The target is xanthine-guanine phosphoribosyltransferase from Nitrobacter hamburgensis: MTANTTPGKAFPVSWDQFHRDCRALTWRLNETGPFHAVVAITRGGLVPAAIVARELGVRVIDTVCIVSYDHNQKSELKVLKDISDATAKLGGGTGKGLLIVDDLVDTGATARVVRAMIPDAHFAAVYAKPLGKPLVDTFITEVSQDTWIYFPWDLDLAFAPPLRDGAA

The starting design is a 69-residue helical minibinder: HLTPLERKKKMVKHLLSSARSQIAEPEENREDLERMYDFLKENGEVLARLDPSFEAVFQRVKELVEAMQ

Structure prediction before any mutation:
Amino acid sequence: MTANTTPGKAFPVSWDQFHRDCRALTWRLNETGPFHAVVAITRGGLVPAAIVARELGVRVIDTVCIVSYDHNQKSELKVLKDISDATAKLGGGTGKGLLIVDDLVDTGATARVVRAMIPDAHFAAVYAKPLGKPLVDTFITEVSQDTWIYFPWDLDLAFAPPLRDGAA
Amino acid sequence: HLTPLERKKKMVKHLLSSARSQIAEPEENREDLERMYDFLKENGEVLARLDPSFEAVFQRVKELVEAMQ
């Protein structure tokens, strides 16, 4: 291994490209519906879910918030927010007719948690990596496991200098 | 224990290295260069403020992609 060899390539995504990929995802999903609700996995799933829900004509949008934390030197996942009871009812208790949306399925760890919660839901992601791909029903582009995806929001706000004395 | 700014600078260095690799082999990286150009059109000013090398890299990516059109 050389010091200048990157472990993987960068896959930068402009807003324009991301919008086009979300519309392509919608076209693939159109053959699967109808869906009763869209469930975004926060935060990365929020932008694609908004686009997909609008284009598919789905009015009910809910979220699941899953975070990682260290416990006994292991990374574990915790559900901070599950879908509402109303959304669960629309999915018949098992998620049938619900559409889960995420931006990327990487290792599949988050997808496994969501699958256990609503096993009959349709799981869509804009991008997938090989380890996560078996857990996704619909995706647009597969990238290698060591690819680094840079989403259009990754450069927002944090780079804008404050308006006052170097701090806003 | 990286600040948000330090994480973005690490990302910027990775983007810079990736763009330079694409520039070195433009025919093999045609789709990657087109993707990079689209990204730099939206983000080039911010990237150049974090690493001024992006001024020259953006110009080079632009030249290569426009020559392919």
């Amino acid at each position: 291994m050389t010091a200048n060899t990157t472990p993987g390539k960068a896959f930068p995504v402009s807003w324009d490209q991301f919008h086009r990929d979300c519309r392509a995802l919608t076209w693939r999903l159109n053959e699967t519906g109808p869906f009763h609700a869209v469930v975004a996995i926060t935060r990365g799933g929020l932008v694609p879910a908004a686009i997909v829900a609008r284009e598919l004509g789905v009015r009910v949008i809910d979220t699941v918030c899953i975070v990682s934390y260290d416990h006994n030197q292991k990374s574990e996942l915790k559900v901070l927010k599950d879908i509402s009871d109303a959304t669960a009812k629309l999915g018949g208790g098992t998620g049938k007719g619900l559409l889960i949306v995420d931006d990327l399925v990487d290792t599949g760890a988050t997808a496994r948690v969501v699958r256990a919660m609503i096993p009959d839901a349709h799981f869509a992601a804009v991008y997938a990596k090989p380890l996560g791909k078996p857990l996704v029903d619909t995706f647009i582009t597969e990238v290698s496991q060591d690819t680094w995806i840079y989403f259009p929001w990754d450069l927002d706000l944090a780079f804008a200098p404050p308006l006052r004395d170097g701090a806003a | 224990h990286l600040t948000p700014l330090e994480r973005k600078k690490k990302m910027v260095k990775h983007l810079l290295s990736s763009a330079r690799s694409q520039i070195a082999e433009p025919e093999e990286n045609r789709e990657d260069l087109e993707r990079m150009y689209d990204f730099l059109k939206e983000n080039g000013e911010v990237l150049a403020r974090l690493d001024p090398s992006f001024e020259a890299v953006f110009q080079r990516v632009k030249e290569l992609v426009e020559a392919m059109q």

The site joins two stretches of the target, roughly Gly8 to Asp16 and Trp148 to Leu163. It offers nonpolar side chains, including Pro12, Tyr150 and Leu155, bordered by backbone groups available for hydrogen bonding. The binder's first two helices lie across it.

All structures and outcomes here are computed, so each change in binding is a prediction rather than a measurement. Each design is made by mutating the reference, the best binder so far.

## Design 1: Met11Arg, Ser18Asp

Following Met11Arg and Ser18Asp, the target is predicted to be bound less well than by the reference. In helix 1, Met11 rests against target Tyr150, Asp154 and Leu155. Arginine forms a salt bridge with Asp154 but leaves Leu155, while binder Asp18 keeps serine's hydrogen bond to the target Ala10 backbone. Partly burying either new charge may cost more than it returns.

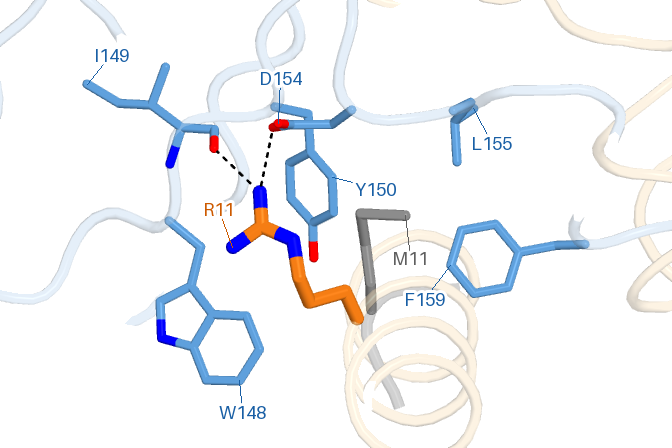
Met11Arg near target Tyr150, Asp154 and Leu155, with the old side chain gray, the new one orange and target residues blue. In every panel, a dashed line is a polar contact in that particular model; the description keeps to bonds found in a majority of the models.

## Design 2: Asp38Gln, Leu50Phe

The modelled interface with Asp38Gln and Leu50Phe is worse than the reference's. In helix 2, phenylalanine reaches target Ala160 and Pro161, where leucine only grazed Phe159. Gln38 gives up a negative charge near target Arg20, which may outweigh the added packing.

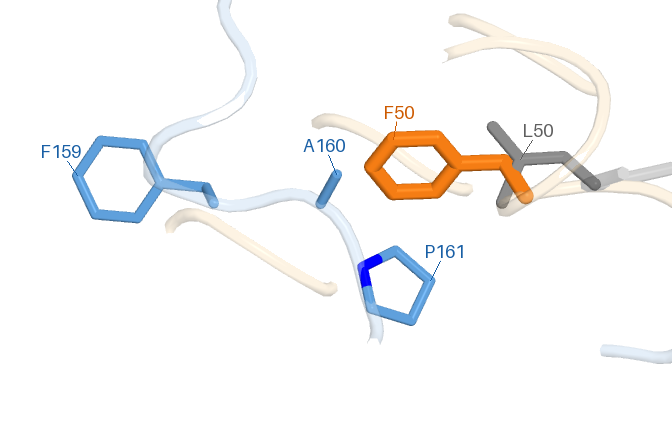
Leu50Phe beside target Phe159, Ala160 and Pro161.

## Design 3: Lys8Arg, Leu64Ala

Lys8Arg with Leu64Ala is predicted to be affinity-neutral. Arg8 loses lysine's hydrogen bond to the target Asp154 backbone and its packing against Phe159, though new contacts elsewhere on helix 1 may compensate. Position 64, in helix 3, has no lasting target contact either way.

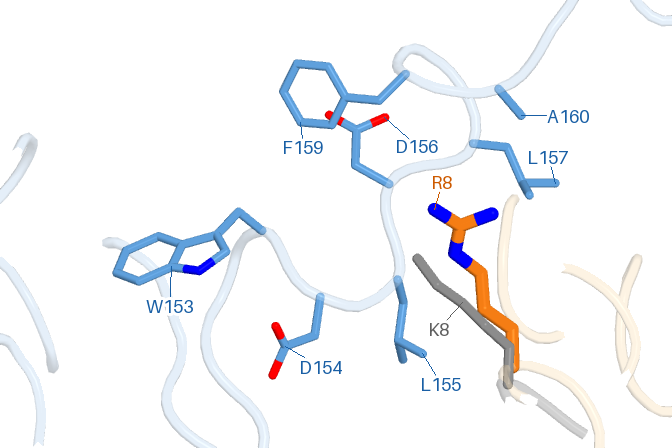
Lys8Arg beside target Asp154, Asp156 and Phe159.

## Design 4: His14Thr, Leu15Ile, Arg35Trp, Leu50Tyr

When His14Thr, Leu15Ile, Arg35Trp and Leu50Tyr are introduced, the computed complex is about as tight as before. The small Thr14 loses histidine's hydrogen bonds to target Gly8 and Tyr150, whereas Trp35 gains target Val13, Gln17 and Asp21. Ile15 keeps leucine's partners, and Tyr50 meets target Ala160. The binder shifts, and gains may cancel losses.

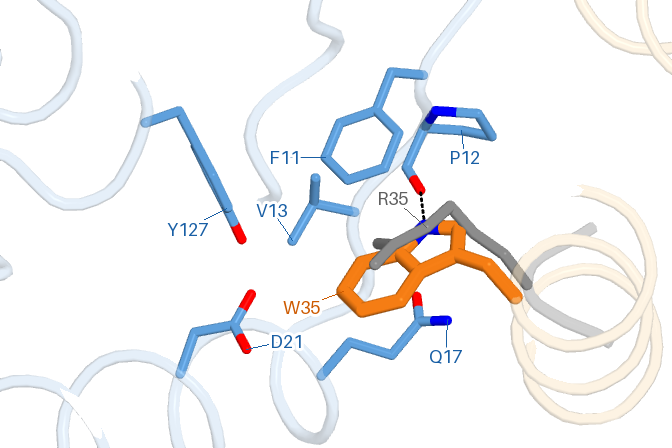
Arg35Trp beside target Phe11, Val13, Gln17 and Asp21.

## Design 5: Ser18Gln, Asp38Asn, Phe39Met, Arg49Val

Following Ser18Gln, Asp38Asn, Phe39Met and Arg49Val, predicted binding is far worse. Phe39 sits centrally against target Pro12, Val13 and Leu155. Methionine reaches the same residues, but a flexible chain may fill the space less well than a ring. Gln18 keeps the bond to target Ala10, while Asn38 and Val49 remove peripheral charges. No single mutation can be blamed.

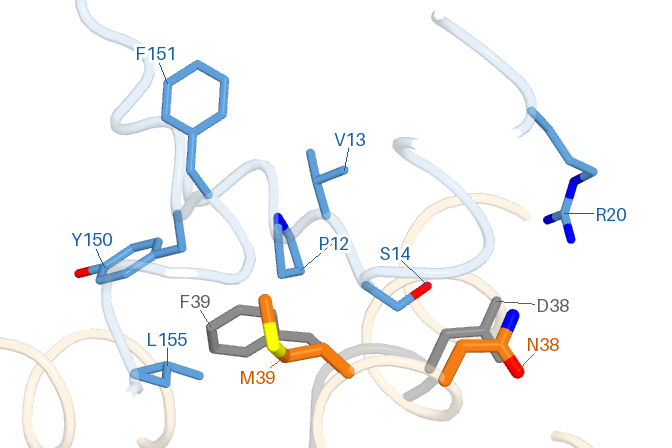
Phe39Met and Asp38Asn near target Pro12, Val13, Ser14 and Leu155.

## Design 6: His14Phe, Asp32Glu

The modelled interface with His14Phe and Asp32Glu is probably worse than the reference's. Phe14 still lies against target Trp148 and Tyr150 but cannot make histidine's hydrogen bonds. In helix 2, Glu32 loses the salt bridge to target Lys9, perhaps because the longer chain misplaces its charge.

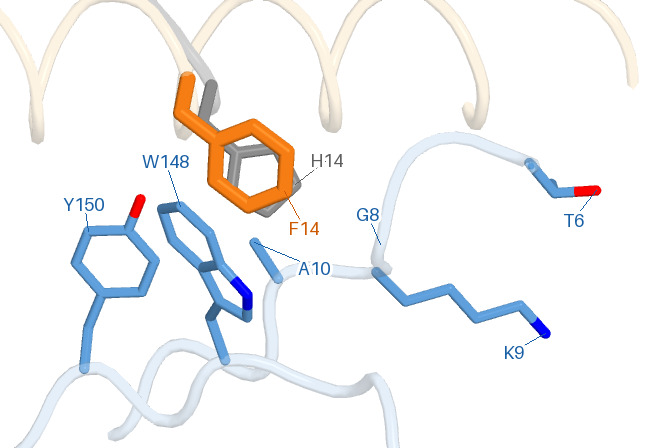
His14Phe beside target Gly8, Ala10, Trp148 and Tyr150.

## Design 7: His14Phe

His14Phe alone is predicted to be affinity-neutral. The binder shifts, and the ring's contacts with target Pro7, Lys9, Ala10 and Tyr150 seem to offset the missing hydrogen bonds. This points tentatively to Asp32Glu as the liability in design 6. The starting design remains the reference.

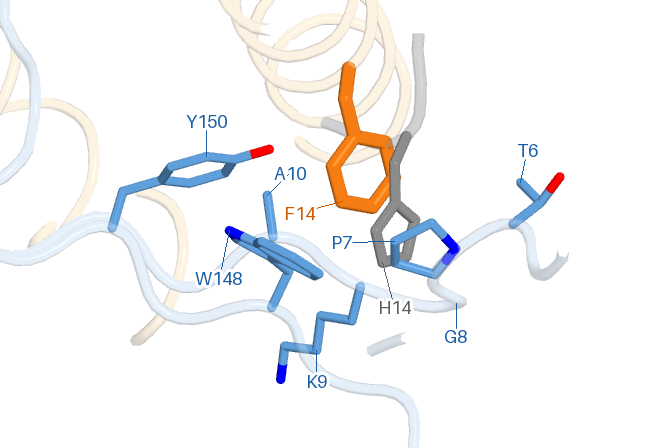
His14Phe beside target Pro7, Lys9, Ala10 and Tyr150.

## Design 8: Arg35Trp

When Arg35Trp is introduced alone, the predicted complex is tighter, and this design becomes the reference. Tryptophan keeps arginine's contact with target Phe11 and its hydrogen bond to the Pro12 backbone, and adds Val13 and Gln17. Binder Asp38 now also bonds to target Gln17. The broad indole plausibly covers this patch better in this setting.

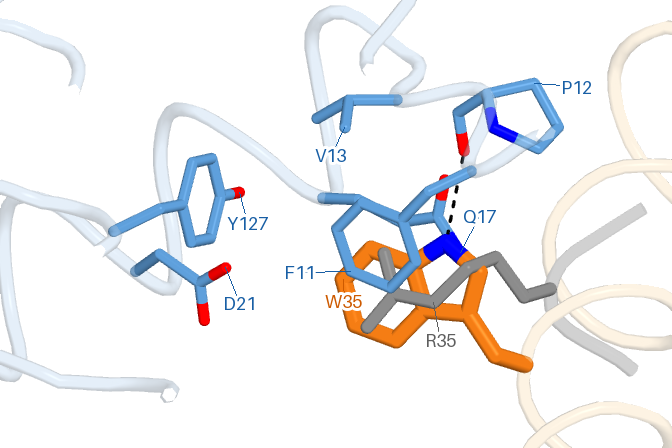
Arg35Trp beside target Phe11, Pro12, Val13 and Gln17.

## Design 9: Gln22Glu, Leu50Trp

Following Gln22Glu and Leu50Trp, the target is expected to be bound slightly better, and both are carried forward. Position 22, in helix 1, only brushes the target before and after. Trp50 trades leucine's contact with target Phe159 for Ala160 and a hydrogen bond to the Leu157 backbone. An indole can both pack and donate a bond, although its contribution is not isolated here.

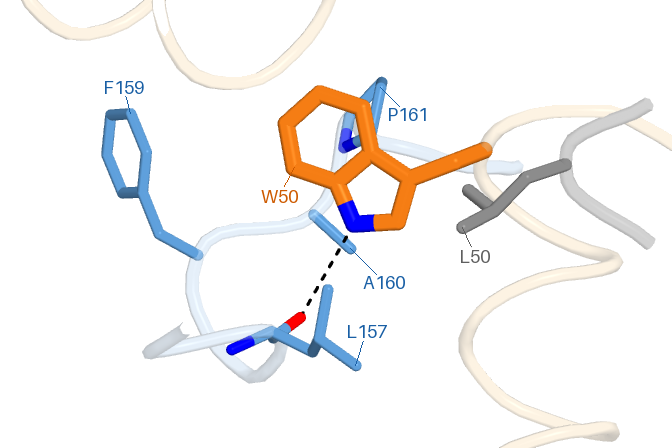
Leu50Trp beside target Leu157, Phe159 and Ala160.

## Design 10: Leu5Glu, His14Gln, Trp35Arg, Asp38Tyr

The modelled interface with Leu5Glu, His14Gln, Trp35Arg and Asp38Tyr is worse than the reference's. Tyr38 loses aspartate's bond to target Gln17 and salt bridge to Arg20. Gln14 lets go of target Tyr150, and Arg35 of target Val13 and Gln17, while position 5 stays out of steady contact. The binder shifts, and several losses may add up.

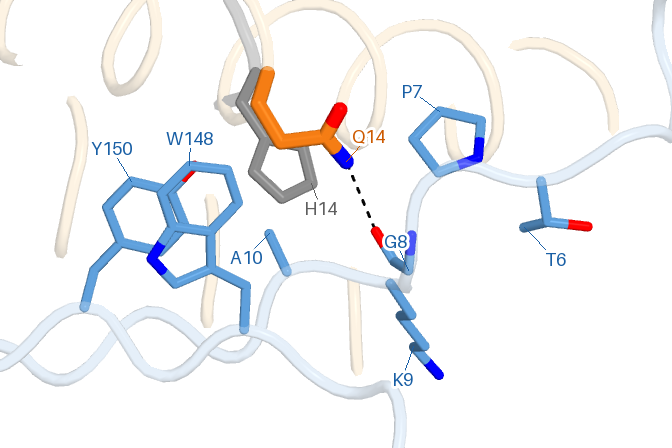
His14Gln beside target Pro7, Gly8, Trp148 and Tyr150.

## Design 11: Asn43Gln

Asn43Gln is computed to be affinity-neutral. Both amides reach from helix 2 to target Leu157, so the extra methylene appears to add little here.

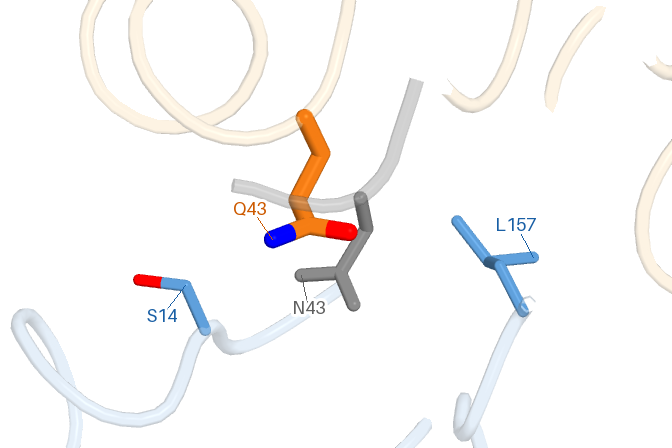
Asn43Gln near target Ser14 and Leu157.

## Design 12: Trp35Arg

When Trp35Arg is introduced, the predicted strength of the complex is about the same. Arginine gives up target Val13 and Gln17, but the binder shifts and its Lys8 gains a salt bridge with target Asp156. Tryptophan's advantage in design 8 therefore seems to depend on the surrounding sequence and pose.

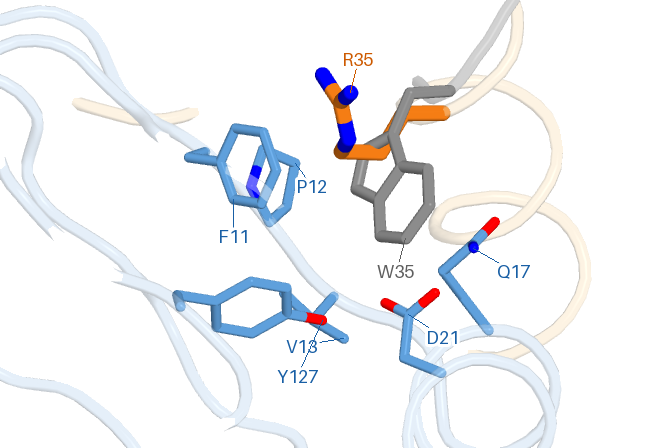
Trp35Arg beside target Phe11, Pro12 and Gln17.

## Design 13: Asp38Glu

Following Asp38Glu, the target is predicted to be bound about as well as by the reference, still design 9. Glutamate preserves the hydrogen bond to target Gln17 and the salt bridge to Arg20, suggesting that either length of acid fits.

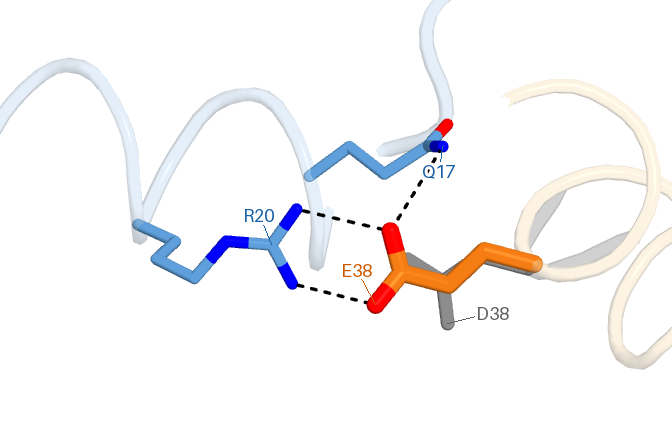
Asp38Glu beside target Gln17 and Arg20.

## Design 14: His14Phe, Trp35Arg, Leu40Phe, Asn43Gln

The modelled interface with His14Phe, Trp35Arg, Leu40Phe and Asn43Gln is slightly better, making this the new reference. In a shifted pose, Phe14 spans target Gly8 to Ala10, Trp148 and Tyr150. Arg35 lies on target Phe11 and Pro12, and Gln43 leaves target Leu157 to bond with the Pro152 backbone.

Three of these mutations were neutral singly. The fourth, Leu40Phe, makes no lasting target contact and might alter the binder's own packing, but the gain can be assigned only to the combination.

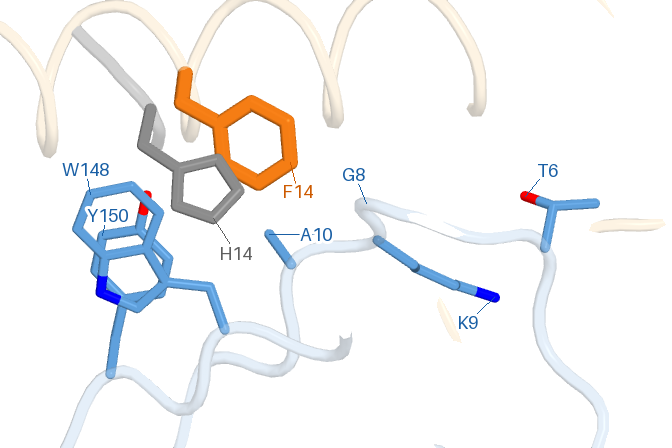
His14Phe beside target Gly8, Lys9, Ala10, Trp148 and Tyr150.

## Design 15: Gln43Asn, Trp50Leu

Gln43Asn with Trp50Leu is predicted to be slightly affinity-reducing. Asn43 touches target Leu155 but loses the bond to Pro152. Leu50 merely skims target Phe159, where tryptophan covered Phe159 to Pro161. Shorter reach at either position could account for the decline.

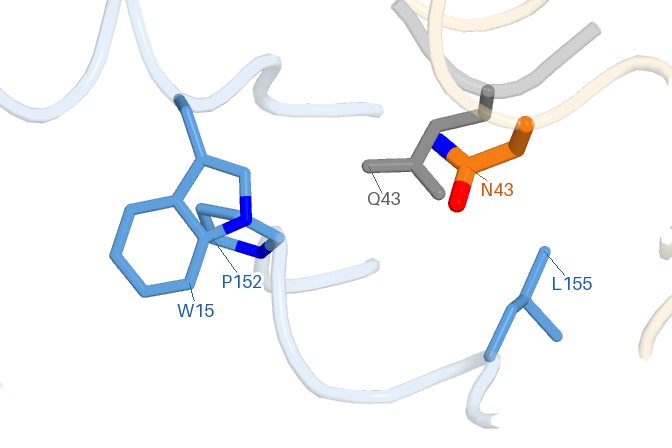
Gln43Asn near target Trp15, Pro152 and Leu155.

## Design 16: Arg49Val

When Arg49Val is introduced, the computed complex is about as tight as the reference. This helix 2 position exchanges target Leu163 for Phe159, apparently an even trade at the rim of the site.

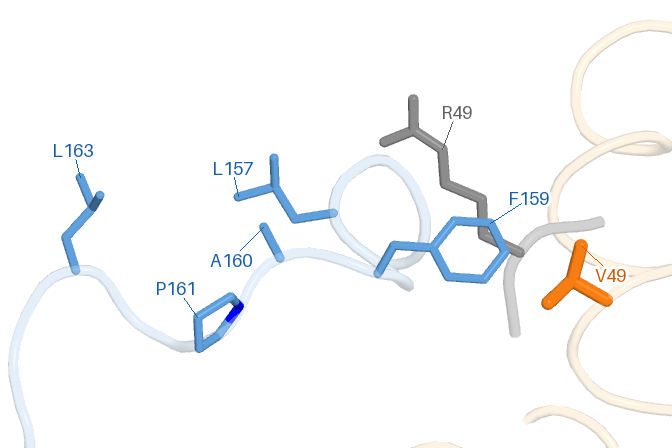
Arg49Val near target Phe159 and Leu163.

## Design 17: Glu42Asp, Trp50Ser

Following Glu42Asp and Trp50Ser, predicted binding is about unchanged. In helix 2, Asp42 keeps the hydrogen bond to the target Trp15 backbone but not to Asp16, and Ser50 retains only target Phe159. New packing by binder Leu5 and Lys8 may compensate, and a large ring at position 50 appears dispensable here.

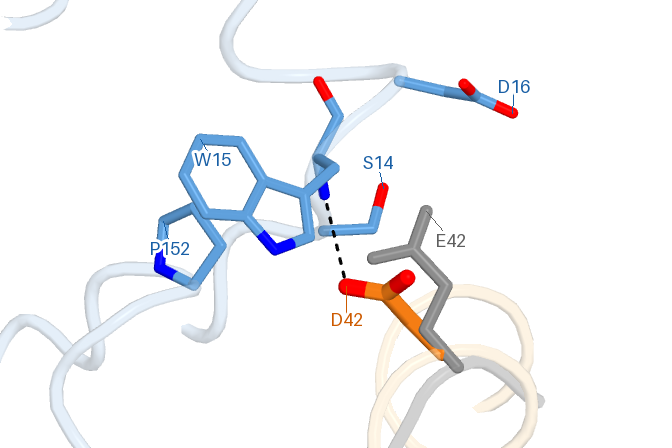
Glu42Asp beside target Ser14, Trp15 and Asp16.

## Design 18: Pro4Leu

The modelled interface with Pro4Leu is about equal to the reference's. Near the start of helix 1, leucine reaches target Phe159, where proline had no regular partner. The contacts do not explain why this brings no gain.

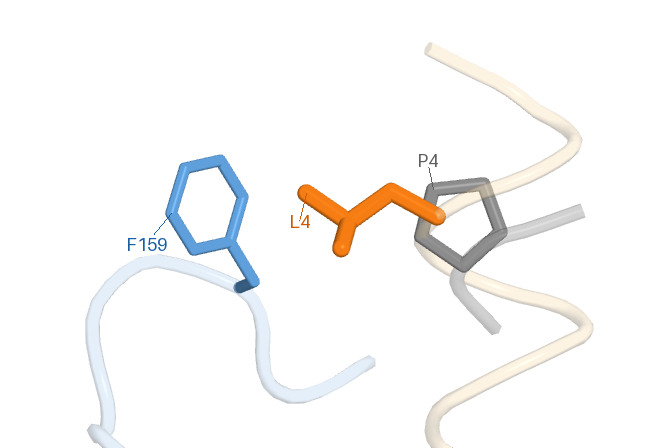
Pro4Leu beside target Phe159.

## The resulting binder

Design 14 is the best overall, with predicted binding far better than that of the start: HLTPLERKKKMVKFLLSSARSEIAEPEENREDLERMYDFFKEQGEVLARWDPSFEAVFQRVKELVEAMQ

It carries His14Phe, Gln22Glu, Leu40Phe, Asn43Gln and Leu50Trp, and its interface is modelled with confidence.

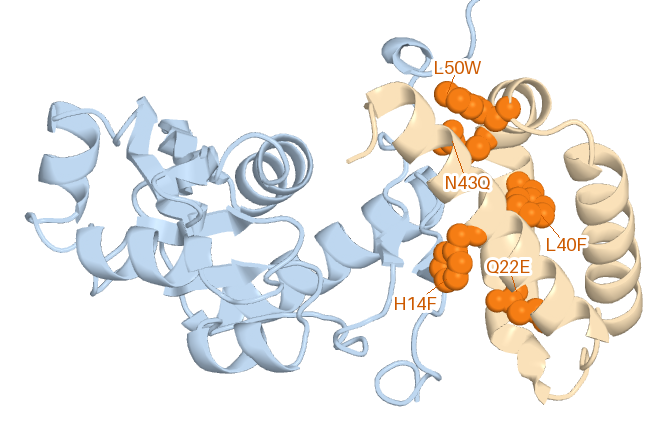
The final complex, with the target pale blue, the binder pale orange and side chains that differ from the start as orange spheres.

## What the target favors

The predictions favor a nonpolar center, with binder Met11, Leu15, Met36, Phe39, Val46 and Leu47 covering target Pro12, Tyr150 and Leu155. A ring at position 14, histidine or phenylalanine, bridges the target's two stretches.

Around this center they favor polar side chains of suitable reach: Asp32 for target Lys9, an acid at 42 for the target Trp15 backbone, and either acid at 38. Lys8 bonds to the target Asp154 backbone, though arginine is tolerated. Gln43 and Trp50 are modestly preferred as a pair, position 35 takes tryptophan or arginine according to context, and positions 4 and 49 accept the nonpolar replacements tried.

The changes to avoid are charges at 11 and 18, methionine at 39, loss of the acid at 38 and, less certainly, glutamate at 32. Each was predicted to weaken binding only in company with other mutations, so its individual cost remains an inference.